Target, the IrrE N-terminal-like domain-containing protein from Sphingobacteriaceae: MITRNHSRSIQFIKKQVDEILQGMKLSSLPVKIEDVAKKTGLTVSPFDFEDDISGVLVIQDGKGVIGYNQSESRVRRRFTIAHELGHFVLHRELSSMFMDKGFSAIFRSANSGLSEETQILEREANTFAAYILMPDRLLKEAIDNIDFDLGSEDEIKNLAKIFDVSSQAMYYRILNSGLLKF

Starting minibinder: GIDDIIEVLEMIIAETQRKLDRALRMPRSAAIRAEIRSNREMLRQEKRLLARGLAQRARLRAQ

All structures and outcomes here are computed predictions, not measurements.

## Design 1: Ile2Leu + Leu9Phe

The Ile2Leu + Leu9Phe variant is predicted to be a worse binder than the starting design. On the binder's first helix, Leu2 rests on target Phe47 as isoleucine did, while Phe9 keeps target Val58 and also reaches Phe47. Binder Asp4 gains target Thr43, but binder Val8 loses target Ile59. The bulky ring may shift the helix, so an added contact need not help. Neither replacement is kept.

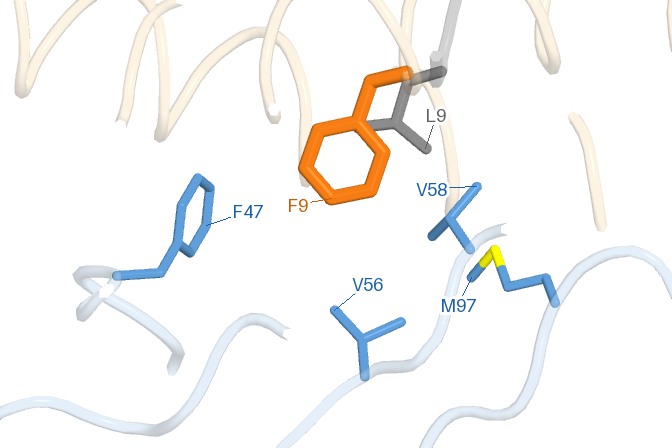
Leu9Phe, with the old side chain gray, the new one orange, and target Phe47, Val56, Val58 and Met97 blue. Here and below, any dashes link polar atoms that lie close in one sampled model; the discussion ignores those that don't recur across predictions.

## Design 2: Ile2His + Val8Ile

With Ile2His + Val8Ile, modelled binding falls far below that of the starting design. His2 still meets target Phe47, though with a more polar ring. Ile8 keeps target Val58 but trades Ile59 and Lys63 for Gln60, and binder Glu7 loses its salt bridge to that lysine. Position 8 may have little room for an extra carbon, but either replacement could be responsible. Both are dropped.

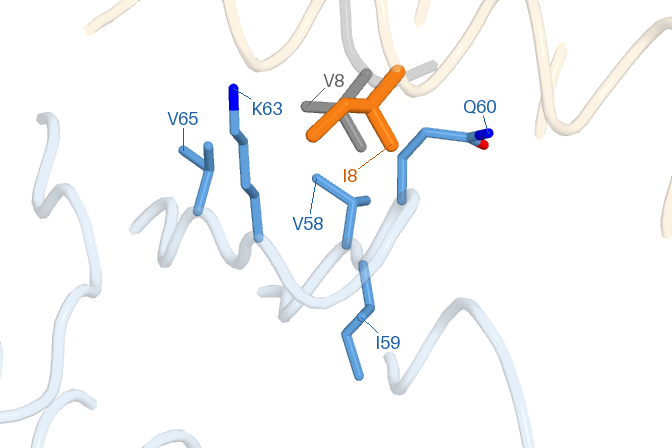
Val8Ile beside target Val58, Ile59, Gln60 and Lys63.

## Design 3: Glu7Asp + Ile12Thr

For Glu7Asp + Ile12Thr, the prediction flags a large affinity loss against the starting design. Aspartate keeps the charge but is one carbon shorter, and the salt bridge to target Lys63 disappears. The smaller, more polar Thr12 holds target Val58 but loses Ser96. New contacts from the binder's second helix to target Met97 and Met99 apparently cannot compensate, and the starting design stays.

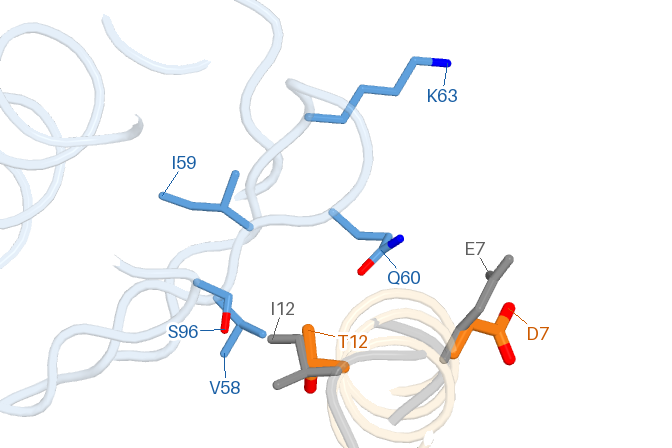
Glu7Asp + Ile12Thr near target Val58, Lys63 and Ser96.

## Design 4: Ile5Met

Ile5Met is expected to leave the binder holding the target more tightly than the starting design does. Isoleucine touches target Ser45, Phe47 and Val65; methionine gives up the serine and adds Val56 and Val58. Its long, flexible, unbranched chain probably fits these hydrophobic strand residues better, even though binder Leu9 loses Val58. This becomes the best design so far.

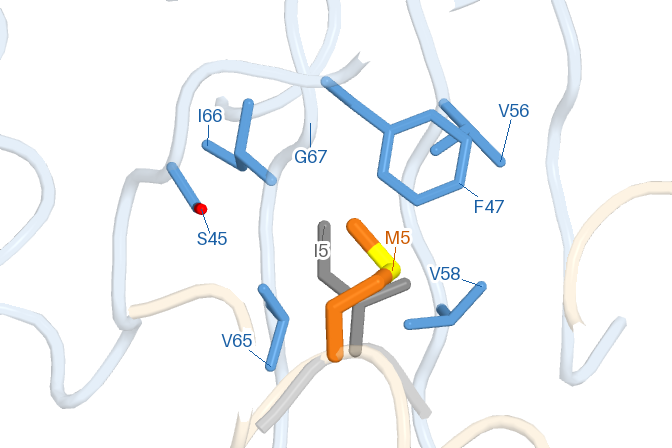
Ile5Met among target Ser45, Phe47, Val56, Val58 and Val65.

## Design 5: Glu15Arg + Arg59Met

With Glu15Arg + Arg59Met included, the binder is predicted to underperform the best design so far. Position 15 only grazes the target before and after. Uncharged Met59 forfeits the salt bridge to target Asp48 and finds no lasting partner. Binder Arg52 pairs with that aspartate instead, so the lost bridge may be only part of the explanation. Neither replacement is kept.

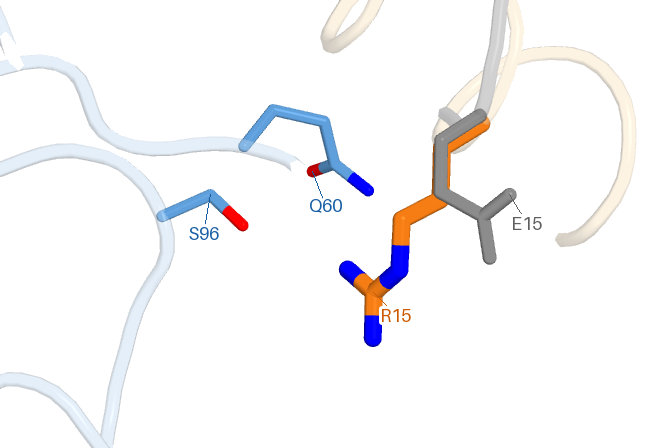
Glu15Arg near target Gln60 and Ser96.

## Design 6: Arg52Lys + Gly53Leu

According to the prediction, Arg52Lys + Gly53Leu makes the binder much worse at holding the target than the best design so far. Arg52 lies against target Phe47 and Glu50 and hydrogen-bonds to the backbone of Asp48 and Phe49. Lysine loses those bonds and merely brushes target Glu50 and Ile53, suggesting that positive charge alone is not enough. Binder Leu53 reaches target Phe47, but its bulk may disturb the fit against this loop. Both are dropped.

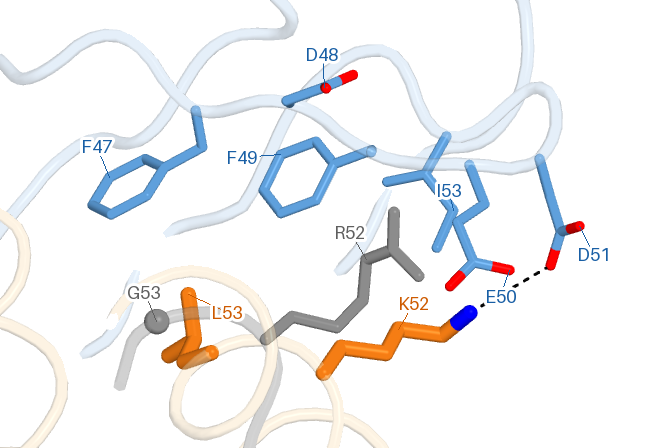
Arg52Lys + Gly53Leu beside target Phe47, Asp48, Phe49 and Glu50.

## Design 7: Arg52Gln + Leu54Glu

In the model, Arg52Gln + Leu54Glu looks like a better binder than the best design so far. Gln52 stays against target Phe47 and Glu50, and its neutral amide bonds to the backbone of Glu50 rather than Asp48 and Phe49. Binder Arg48 gains a salt bridge to target Asp51, while binder Leu9 and Leu49 pick up target Val58 and Val56, respectively. Position 54 has no stable contact either way, making Gln52 the likelier cause, though it is not tested alone. Both are carried forward with Met5.

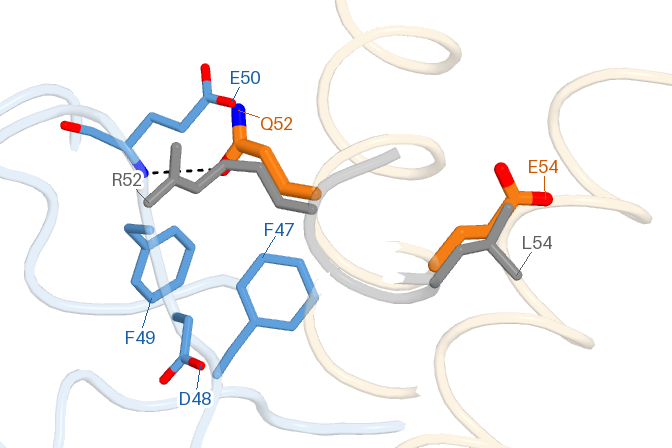
Arg52Gln + Leu54Glu with target Phe47, Asp48, Phe49 and Glu50.

## Design 8: Met5Val + Arg48Tyr

The computed binding of Met5Val + Arg48Tyr falls far short of the best design so far. The variant cannot be placed reliably on the target, so its contacts are unknown. Valine may be too short to span target Phe47, Val58 and Val65 as methionine does, and tyrosine cannot reproduce the salt bridge to target Asp51. Neither is kept.

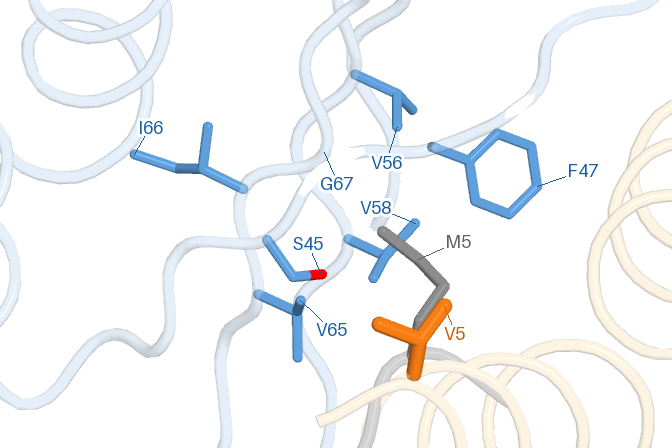
Met5Val laid onto the earlier design's pose, near target Phe47, Val58 and Val65.

## Design 9: Met5Leu + Ile12Thr

Met5Leu + Ile12Thr comes with a predicted affinity loss against the best design so far. Leu5 touches the same target residues as methionine: Phe47, Val58 and Val65. Thr12 keeps target Val58 and Gln60 but loses Ile59 and Ser96. Together with design 3, this suggests that position 12 prefers a larger hydrophobic side chain, although neither design isolates it. Both replacements are dropped.

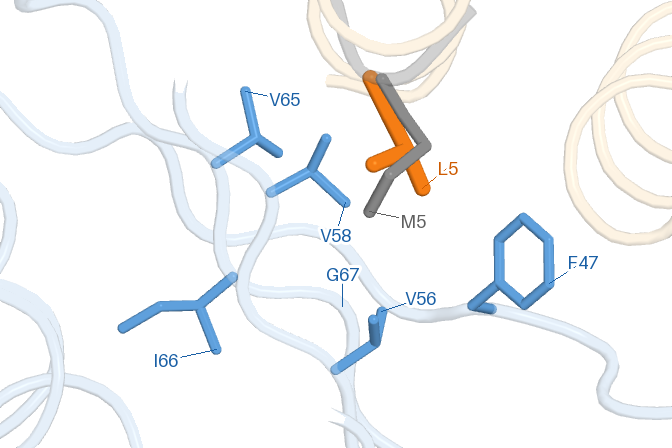
Met5Leu among target Phe47, Val56, Val58 and Val65.

## Design 10: Asp4Arg + Glu7Leu

Asp4Arg + Glu7Leu is expected to bind less tightly than the best design so far. Arg4 settles against target Val65, which aspartate only skims. Leu7 has no charge to pair with target Lys63, and binder Val8, Leu9 and Met11 also shed contacts. The Glu7 salt bridge may help hold the first helix in place. Neither replacement is kept.

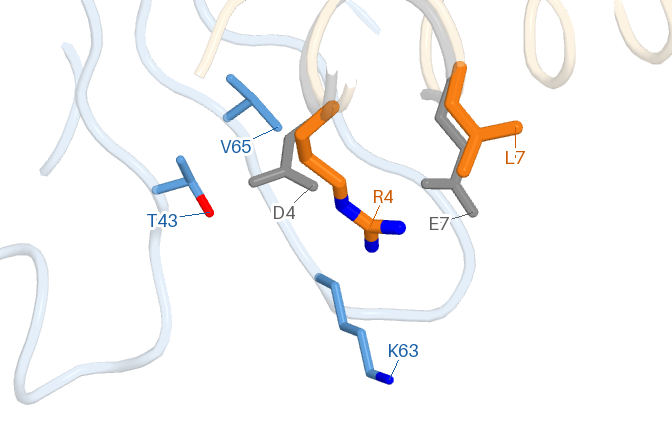
Asp4Arg + Glu7Leu near target Thr43, Lys63 and Val65.

## Design 11: Met5Ile + Gln52Arg

With Met5Ile + Gln52Arg included, the binder is predicted to trail the best design so far by a wide margin. Both positions return to their starting residues. Ile5 trades target Val58 for Ser45, Arg52 bonds to the backbone of target Asp48 instead of Glu50, and binder Arg48 loses target Asp51. This agrees with designs 4 and 7 without separating the two effects. Met5 and Gln52 stay.

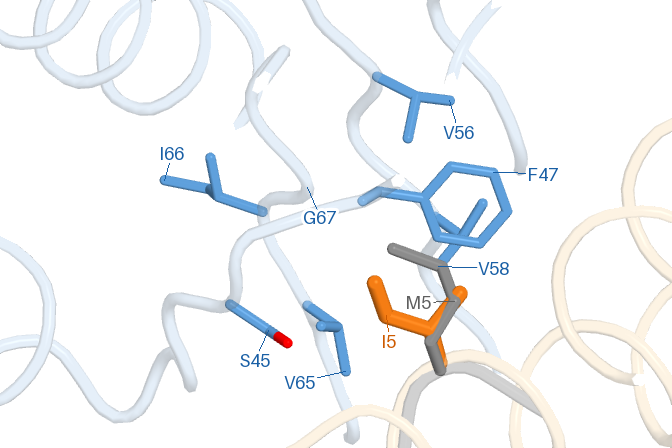
Met5Ile among target Ser45, Phe47, Val58 and Val65.

## Design 12: Ala55Arg

According to the prediction, Ala55Arg makes the binder about as good at holding the target as the best design so far. Alanine has no regular partner, whereas arginine forms a salt bridge with target Glu50. The attraction may be offset by the cost of shedding water and immobilizing a long side chain. The replacement is not kept.

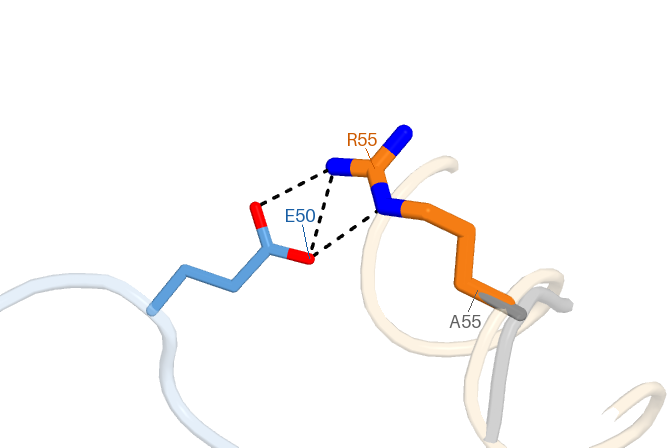
Ala55Arg beside target Glu50.

## Design 13: Glu46Ala + Gly53Ala

The Glu46Ala + Gly53Ala variant is modelled as a better binder than the best design so far. Ala46 largely withdraws from target Met97, which binder Met42 now contacts. Ala53 sets a methyl group on target Phe47, which glycine hardly reaches. Binder Glu15 gains target Gln60, while binder Leu9 and Leu49 lose their valine contacts. Alanine also favors helices, so either replacement could help by steadying the second helix. Both are carried forward.

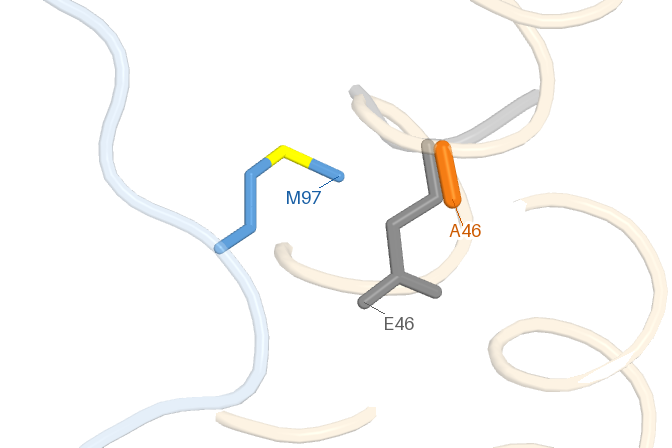
Glu46Ala beside target Met97.

## Design 14: Glu10Gln + Gln52Ile

In predicted binding, Glu10Gln + Gln52Ile underperforms the best design so far. Position 10 makes no lasting contact in either form. Ile52 exchanges target Phe47 and Glu50 for Phe49, and its nonpolar side chain cannot hydrogen-bond to the loop backbone. Binder Leu49 also loses target Phe47. These losses plausibly outweigh gains such as a hydrogen bond from binder Ser38 to the backbone of target Met1. Both replacements are dropped.

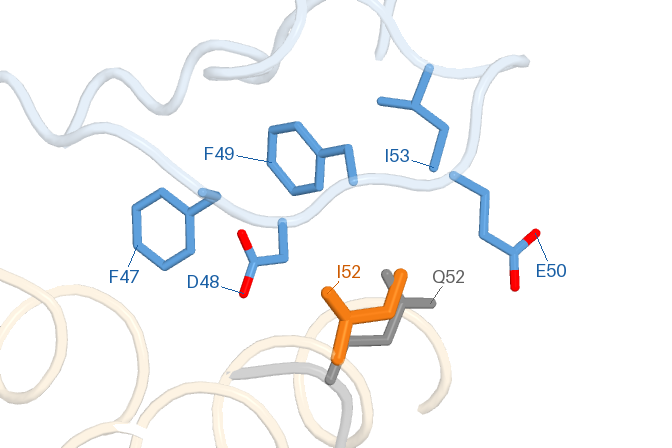
Gln52Ile near target Phe47, Phe49 and Glu50.

## Design 15: Met5Val + Gln52Arg

For Met5Val + Gln52Arg, the prediction flags a large affinity loss against the best design so far. Val5 retains target Phe47 but no longer reaches Val58 or Val65, supporting the idea that it is too short. Arg52 gains a salt bridge to target Glu50 while its backbone hydrogen bond moves back to Asp48. Either replacement may contribute, and neither is kept.

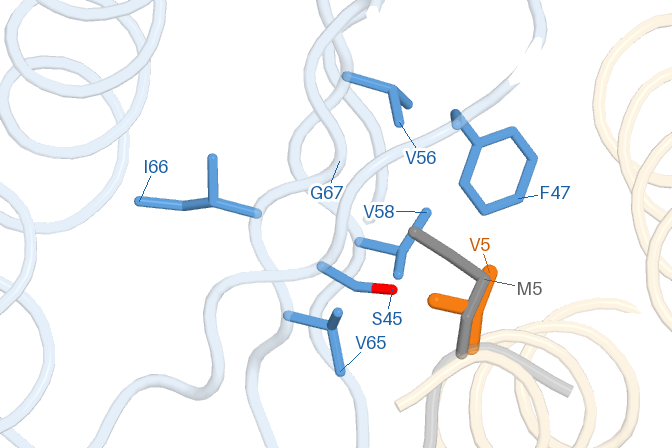
Met5Val with target Phe47, Val58 and Val65.

## What this target wants from a binder

The best design overall is design 13, which carries Ile5Met + Glu46Ala + Arg52Gln + Gly53Ala + Leu54Glu. It is predicted to bind far better than the starting design, with a confidently modelled interface.

Final sequence: GIDDMIEVLEMIIAETQRKLDRALRMPRSAAIRAEIRSNREMLRQAKRLLAQAEAQRARLRAQ

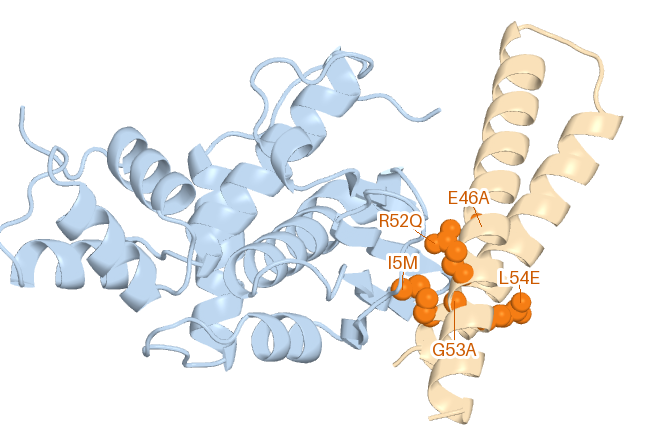
The final complex, with the target pale blue, the binder pale orange and the changed side chains as orange spheres.

On the first helix, the predictions favor a hydrophobic face covering target Phe47, Val58, Ile59 and Val65. Methionine at binder position 5 is the best-supported choice, being the only gain tested alone. Ile2, Val8 and Ile12 complete this face, and Glu7 has the length and charge to pair with target Lys63.

On the second helix, they favor Leu49 against target Phe47, Phe49, Met97 and Met99, with small alanines at binder positions 46 and 53. Gln52 and Gln56 supply amides that bond to the target's backbone, while Arg48 and Arg59 pair with target Asp51 and Asp48, respectively.

The predictions disfavor valine or isoleucine at binder position 5, extra bulk at 8 or 9, threonine at 12, arginine, lysine or isoleucine at 52, and removal of the salt bridges, though most of this evidence comes from paired replacements. An extra salt bridge from position 55 brings no predicted benefit.